Interviewer: The target is a proteinase inhibitor I42 chagasin domain-containing protein, and the starting design is an 80-residue minibinder.

Target: MNRPQRLLLPAALILLAACAQQQPSSVSLEEKQLGKCPMQLHNGQTLTIRLPSNPTTGFRWVVADAAPGVLRSLGPEVYTTPEDAGLVGSAGQSTWRYLAQQNGSGRLLMHYQRPWEAGVAPAKTLDCRIEVR

Starting design: GIERLDFDFDEDDEGLSDEELLEKLRRFLREKARELTERQIDAALRYARKYLTFEEYRPHRLIFFVGDDFPMVFAQERPQ

Co-folded model of the target and the binder:
Amino acid sequence: MNRPQRLLLPAALILLAACAQQQPSSVSLEEKQLGKCPMQLHNGQTLTIRLPSNPTTGFRWVVADAAPGVLRSLGPEVYTTPEDAGLVGSAGQSTWRYLAQQNGSGRLLMHYQRPWEAGVAPAKTLDCRIEVR
Amino acid sequence: GIERLDFDFDEDDEGLSDEELLEKLRRFLREKARELTERQIDAALRYARKYLTFEEYRPHRLIFFVGDDFPMVFAQERPQ
Repeated sequence: MNRPQRLLLPAALILLAACAQQQPSSVSLEEKQLGKCPMQLHNGQTLTIRLPSNPTTGFRWVVADAAPGVLRSLGPEVYTTPEDAGLVGSAGQSTWRYLAQQNGSGRLLMHYQRPWEAGVAPAKTLDCRIEVR
Repeated sequence: GIERLDFDFDEDDEGLSDEELLEKLRRFLREKARELTERQIDAALRYARKYLTFEEYRPHRLIFFVGDDFPMVFAQERPQ
């Protein structure tokens, strides 16, 4: 038996799951994550904004600017009660979804206020520069 | 105080026009919210109309928070 066997290792089946994870399809921003600002998004990514919201106090988030040159709204504000969000003894949650649709930059500016109180400073502000490439 | 009222859309509502839905919401508010004026109901329905006309969005519930100043209206999606 004088046959040298060259075993070609079938290493060609290393289908590397390509490192596609570096560009997620969705990016989130929460109240305590303003250190992510300025946010860098890619065209086609979804931005999801989640903020504490308690309408029983008469307060709501008012969107003053949503970077309309670079973002498109995917729907209105959606409210989740504390119970449905699994949040015991706390505020509910408001969610907005935007599509990053054009390269450029814009400002995301939101105020937590009672909408009928003109001239009163908002209780909270979200102010975040959005950059899309 | 602020009163919370929940309106759940059902399968029969999918066949209604926007105006028919708004009239259904008006009846709901008149029946469930004892101290709303017609002015407050009109304000709430102007909010609700925005959710009905948003082309790519369909809520399963509208949540009304009604008080002395004006009502606020929120949409709620079904959980995924």

How does the binder sit?

Designer: Its third strand lies along the target, with a backbone hydrogen bond from Ala75 to target Tyr79. Binder Phe65 and Phe74 cover target Pro55 and Tyr79, while binder Tyr51, Phe54 and Tyr57 gather around target Pro76. All structures and outcomes here are computed predictions, with no experiment behind them.

Interviewer: What happens with Y57W and Q76I?

Designer: The pair is predicted to be neutral. Trp57 gives up the tyrosine's contacts with target Pro76 and Val78, and Ile76 cannot keep the hydrogen bond to target Asp84, so these interactions may be dispensable. The starting design remains the parent, the best design so far, on which each mutant is built.

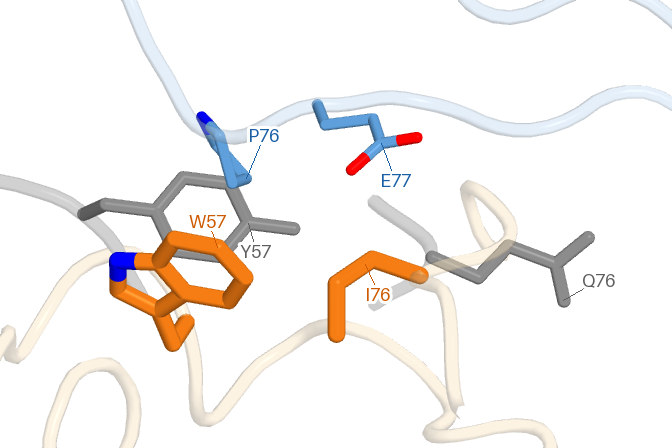
Q76I and Y57W appear near target Pro76 and Glu77, with old side chains gray, new ones orange and target residues blue. The close-ups each come from a single predicted structure, whose polar contacts are dashed; the text counts only contacts that most of the models share.

Interviewer: And Y47E with M72Q?

Designer: This mutant is predicted to be beneficial and becomes the parent. Met72, on the third strand, offered only packing, whereas glutamine's amide hydrogen-bonds to target Arg60 and the Gly58 backbone. Glu47, on the third helix, only grazes that arginine, as the tyrosine did, but brings a complementary charge. Either mutation could be responsible.

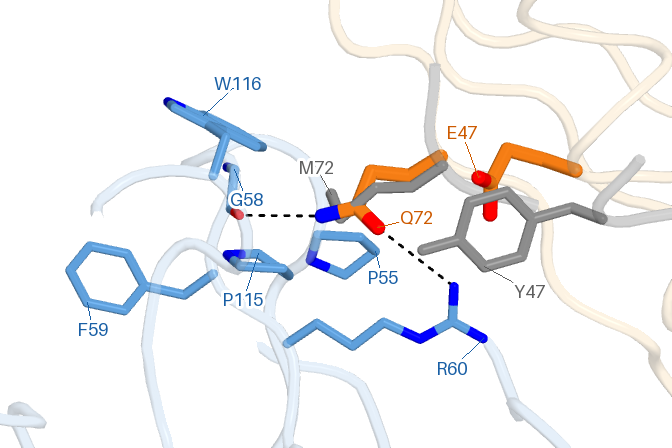
M72Q and Y47E are shown with target Pro55, Gly58 and Arg60.

Interviewer: What about F70S with V73F?

Designer: They are predicted to be harmful. Phe70, in a loop, rested against target Trp116, which the small serine hardly reaches. Phe73 keeps the backbone hydrogen bond to target Arg60, so lost aromatic packing is the likelier cause.

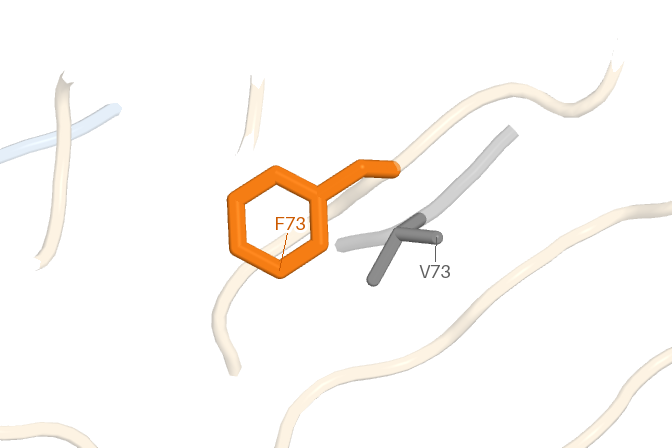
V73F is shown with no target residue close enough to draw.

Interviewer: How do F65V and F74S fare?

Designer: They are predicted to be strongly deleterious. Phe74 spanned target Pro55, Arg60, Glu77 and Tyr79, and serine just brushes the last. On the second strand, Val65 keeps target Pro55 but loses Thr56. Together they probably hollow out the interface's center.

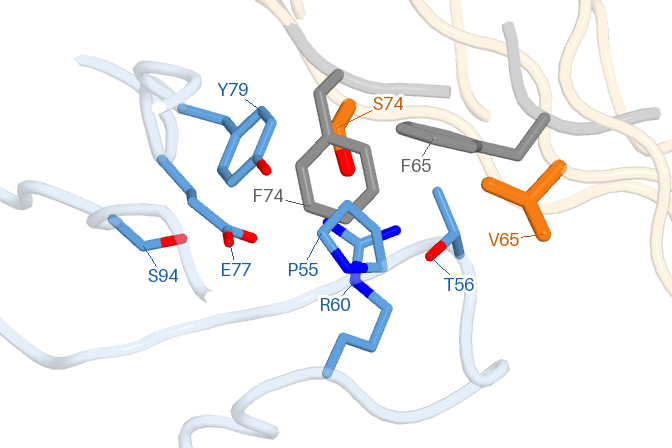
F74S and F65V are shown with target Pro55, Thr56, Arg60, Glu77 and Tyr79.

Interviewer: Suppose the mutations are R4N, F54V and F74Y.

Designer: That combination is predicted to be harmful. Asn4 lacks the charge for Arg4's salt bridge to target Glu83, and Val54 loses the ring's packing against target Gly75 and Pro76. Tyr74 keeps the phenylalanine's partners, though its hydroxyl could still carry a cost.

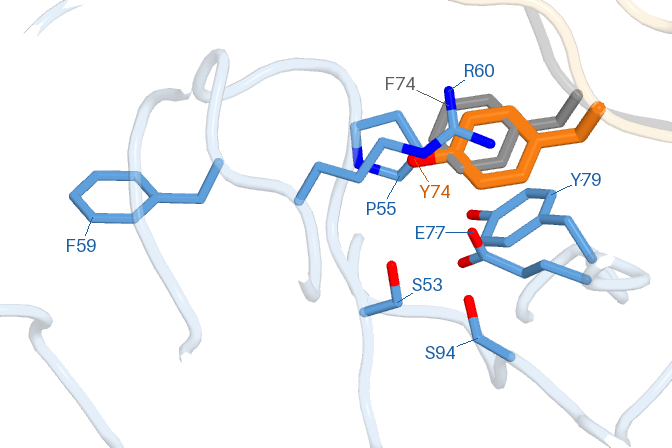
F74Y is shown among target Pro55, Arg60, Glu77 and Tyr79.

Interviewer: What do F65N and Q72A do?

Designer: They are predicted to be severely harmful. The mutant cannot be placed reliably on the target, so its contacts are unknown. Removing both Phe65's ring from target Pro55 and Thr56 and Gln72's hydrogen-bonding amide plausibly leaves too little to anchor it.

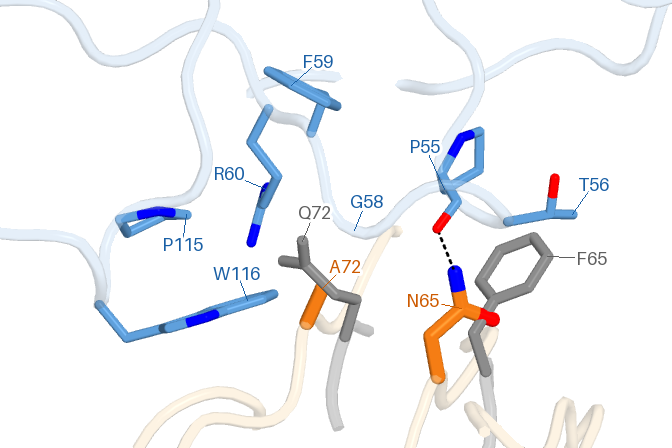
Q72A and F65N are shown with target Pro55, Thr56, Gly58 and Arg60.

Interviewer: And F70W with V73W?

Designer: This pair is predicted to be deleterious. Trp70 still meets target Trp116, and Trp73 lies against target Arg60, Pro115 and Trp116. However, binder positions 73 and 51 lose their hydrogen bonds to that arginine, and Gln72 loses its bond to target Gly58. The added bulk seems to disturb the polar contacts.

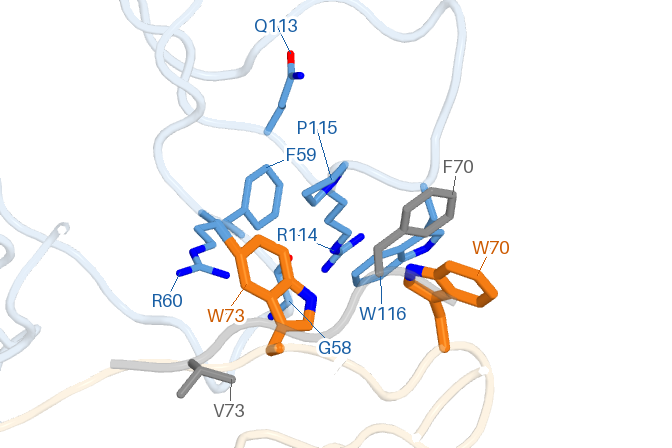
V73W and F70W are shown beside target Arg60, Pro115 and Trp116.

Interviewer: What comes of A75V and Q76Y?

Designer: They are predicted to be harmful. Val75 preserves the backbone pairing, while Tyr76 trades the bond to target Asp84 for packing on Thr81. Losing that bond was tolerated earlier, so suspicion falls on the extra bulk, or on binder Arg4's salt bridge, which also disappears.

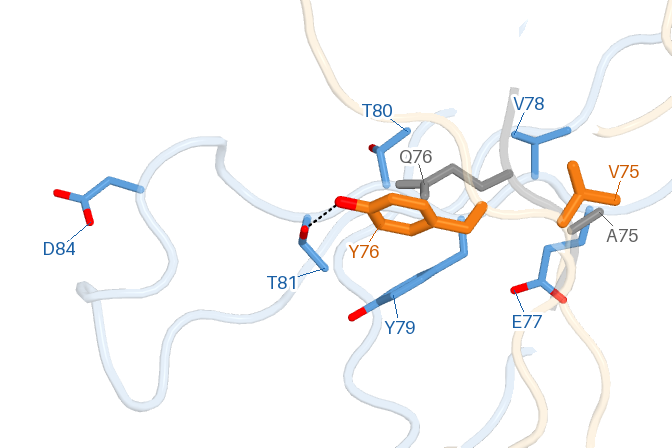
Q76Y and A75V are shown with target Tyr79, Thr81 and Asp84.

Interviewer: How about F65N with Q72E?

Designer: The mutant is predicted to be highly deleterious. The small, polar Asn65 makes no lasting contact, and Glu72 only skims the target. Unlike glutamine, glutamate cannot donate a hydrogen bond to the backbone of target Gly58. The binder shifts, and its Val73 loses the bond to target Arg60.

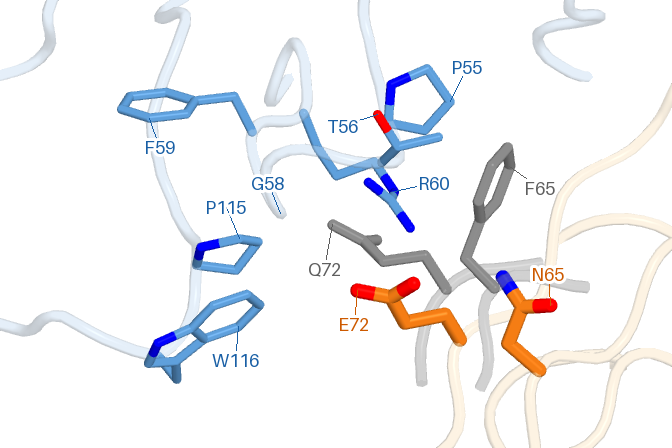
Q72E and F65N are shown near target Pro55, Thr56, Gly58 and Arg60.

Interviewer: What about D12E, E38D and K50E?

Designer: Together they are predicted to be helpful, and all three are carried forward. None of these helical positions holds a stable target contact before or after. Binder Ile2 regains its packing against target Thr56, but the contacts do not really explain the gain.

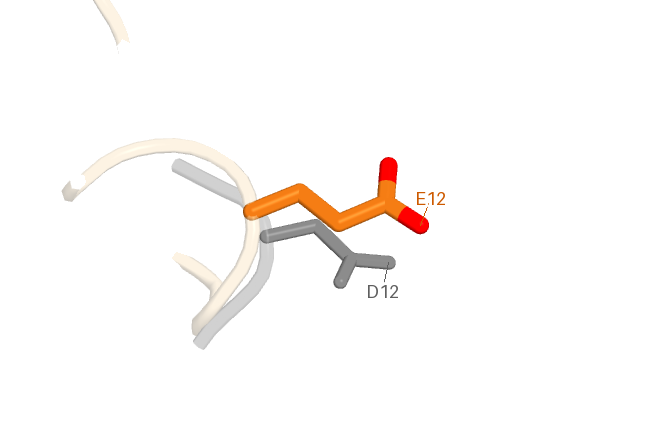
D12E is shown with no target residue near enough to draw.

Interviewer: And I63A with F65V?

Designer: That is predicted to be very harmful. Both shrink the second strand's hydrophobic face. Ala63 loses a light touch on target Tyr79 and Thr81, while Val65 leaves Tyr79 and scarcely reaches target Pro55 and Thr56. Valine appears too short to replace the ring.

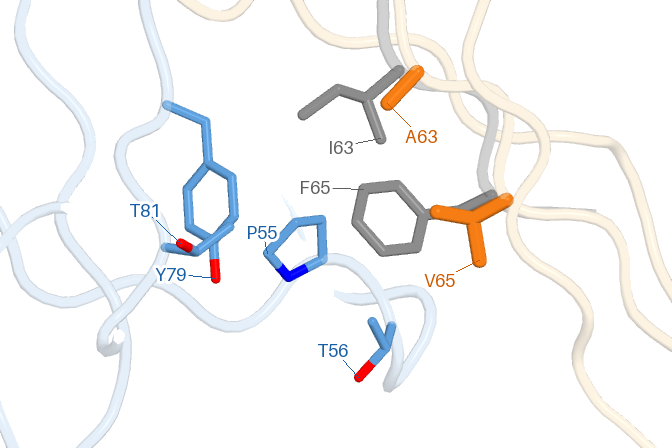
F65V and I63A are shown with target Pro55, Thr56, Tyr79 and Thr81.

Interviewer: Where do V73L and F74I lead?

Designer: They are predicted to be strongly deleterious. Leu73 retains the backbone bond to target Arg60. Ile74 holds target Glu77 and Tyr79 but loses Pro55 and Arg60, suggesting that this site needs a broad, flat ring as well as hydrophobicity.

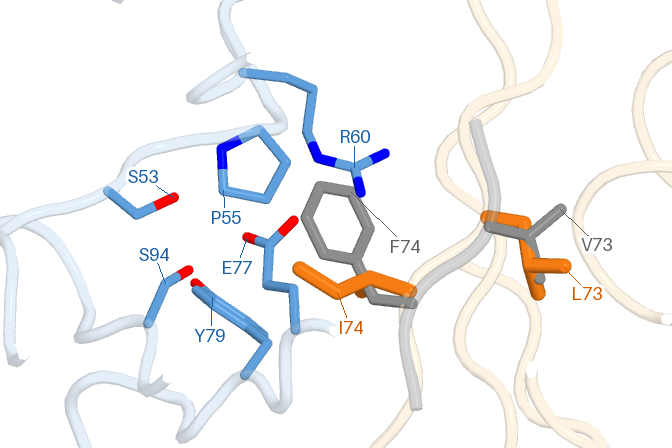
F74I and V73L are shown with target Pro55, Arg60, Glu77 and Tyr79.

Interviewer: What happens with E47Y and A75P?

Designer: This mutant is predicted to be severely harmful. In the current parent, Glu47 forms a salt bridge with target Arg60, which tyrosine replaces with packing. Pro75 leans on target Pro76 and Glu77 but loses the backbone bond to Tyr79, consistent with proline lacking an amide hydrogen.

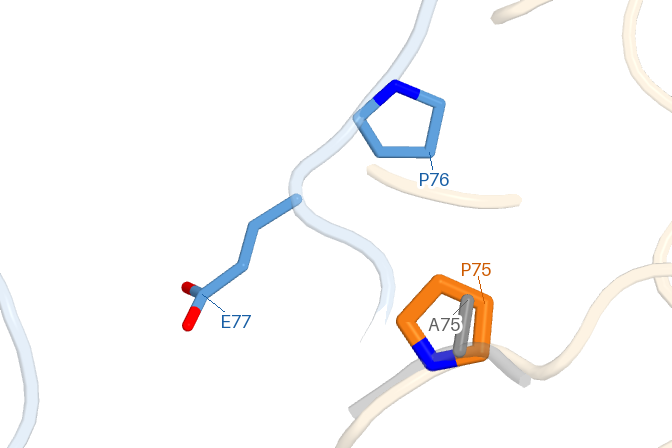
A75P is shown beside target Pro76 and Glu77.

Interviewer: How do F54Y and E55P fare?

Designer: They are predicted to be beneficial, giving a new parent. Tyr54 keeps the ring against target Gly75 and Pro76 and adds hydrogen bonds to target Ser73 and the Gly75 backbone. Binder Pro55, like the glutamate, has no lasting target contact, but it may stiffen the loop.

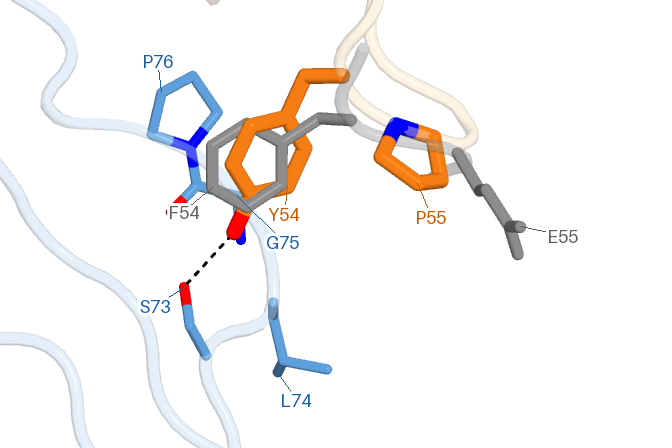
F54Y and E55P are shown with target Ser73, Leu74, Gly75 and Pro76.

Interviewer: And P59D with F70Y?

Designer: These are predicted to be highly deleterious. Local contacts do not show why: binder position 59 stays off the target, and Tyr70 still meets target Trp116. Binder Arg4 loses target Thr81 and Glu83, so perhaps removing the loop proline has effects further away.

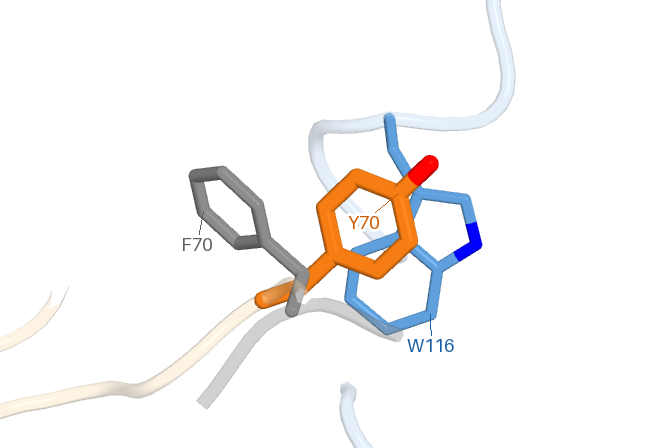
F70Y is shown next to target Trp116.

Interviewer: What about Y54F with E77W?

Designer: The pair is predicted to be harmless, and the parent stays. Phe54 loses both hydrogen bonds but picks up target Leu74, and Trp77 adds target Pro76, while binder Tyr57 loses its packing. Either the new contacts compensate, or the hydroxyl of Tyr54 contributes little.

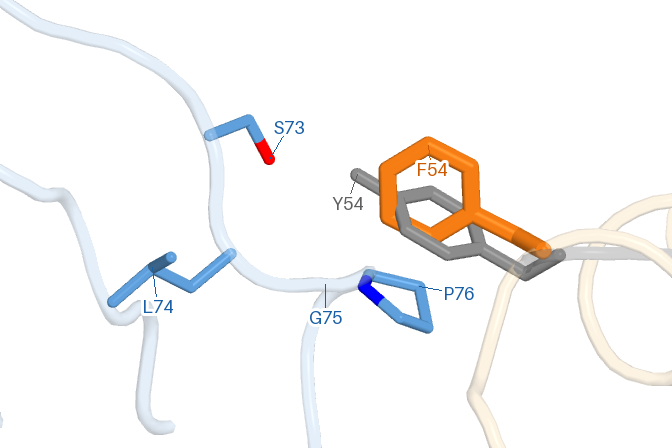
Y54F is shown with target Ser73, Leu74, Gly75 and Pro76.

Interviewer: What do Q72V and F74Y do?

Designer: They are predicted to be deleterious. Val72 still touches target Arg60, but its side chain cannot hydrogen-bond to Gly58. Tyr74 again keeps the ring's contacts, yet both mutants carrying it fall behind, so it may share the blame.

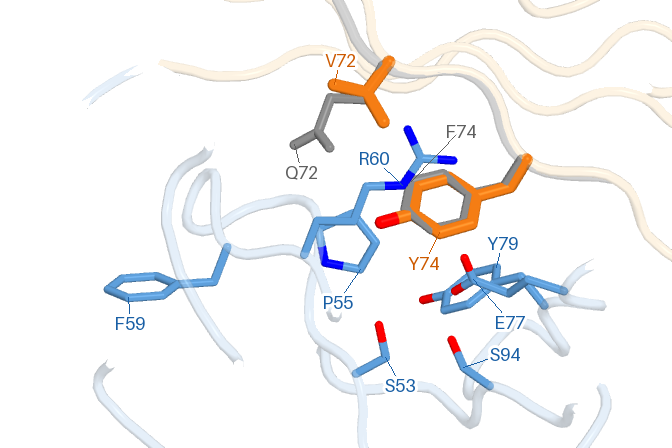
F74Y and Q72V are shown among target Pro55, Arg60, Glu77 and Tyr79.

Interviewer: And E47L, Y51R and A75D?

Designer: This set is predicted to be very harmful. Leu47 loses the salt bridge to target Arg60. Arg51 keeps target Pro76 but drops the tyrosine's hydrogen bond to Arg60, and may repel it. Asp75 preserves the backbone pairing, although binder Tyr54 and Gln72 each lose a bond to the target's backbone.

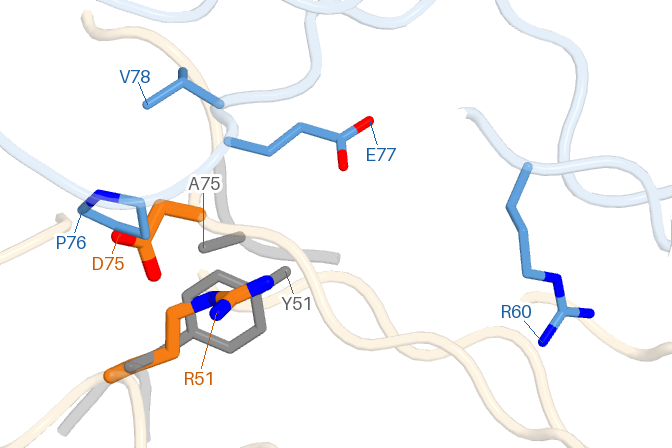
A75D and Y51R are shown with target Arg60, Pro76, Glu77 and Val78.

Interviewer: Which design is best overall?

Designer: The one carrying Y47E, M72Q, D12E, E38D, K50E, F54Y and E55P. It is predicted to be far better than the start, with a confidently modelled interface.

Final design: GIERLDFDFDEEDEGLSDEELLEKLRRFLREKARELTDRQIDAALREAREYLTYPEYRPHRLIFFVGDDFPQVFAQERPQ

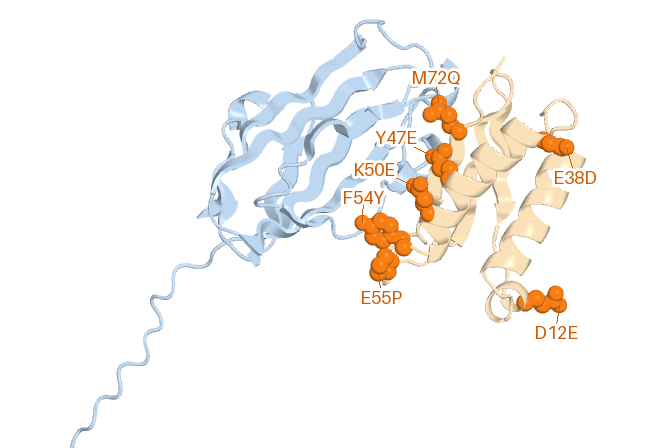
The final complex shows the target in pale blue and the binder in pale orange, with side chains that differ from the start as orange spheres.

Interviewer: So what does this target want from a binder?

Designer: The mutations came in groups, so individual roles are inferred. The predictions favor phenylalanines at binder positions 65 and 74, covering target Pro55 and Tyr79, and another at 70 against target Trp116. Around target Arg60 they favor polar partners: an acid at 47, a tyrosine at 51 and a glutamine at 72 that also reaches the target's Gly58 backbone. The binder's compact Val73 and Ala75 supply backbone hydrogen bonds. At the edges, an aromatic ring at 54 suits target Gly75 and Pro76, and Arg4 pairs with target Glu83.

The predictions disfavor small or branched replacements for the central rings, bulky aromatics at 73, proline at 75, and removing the polar partners of target Arg60.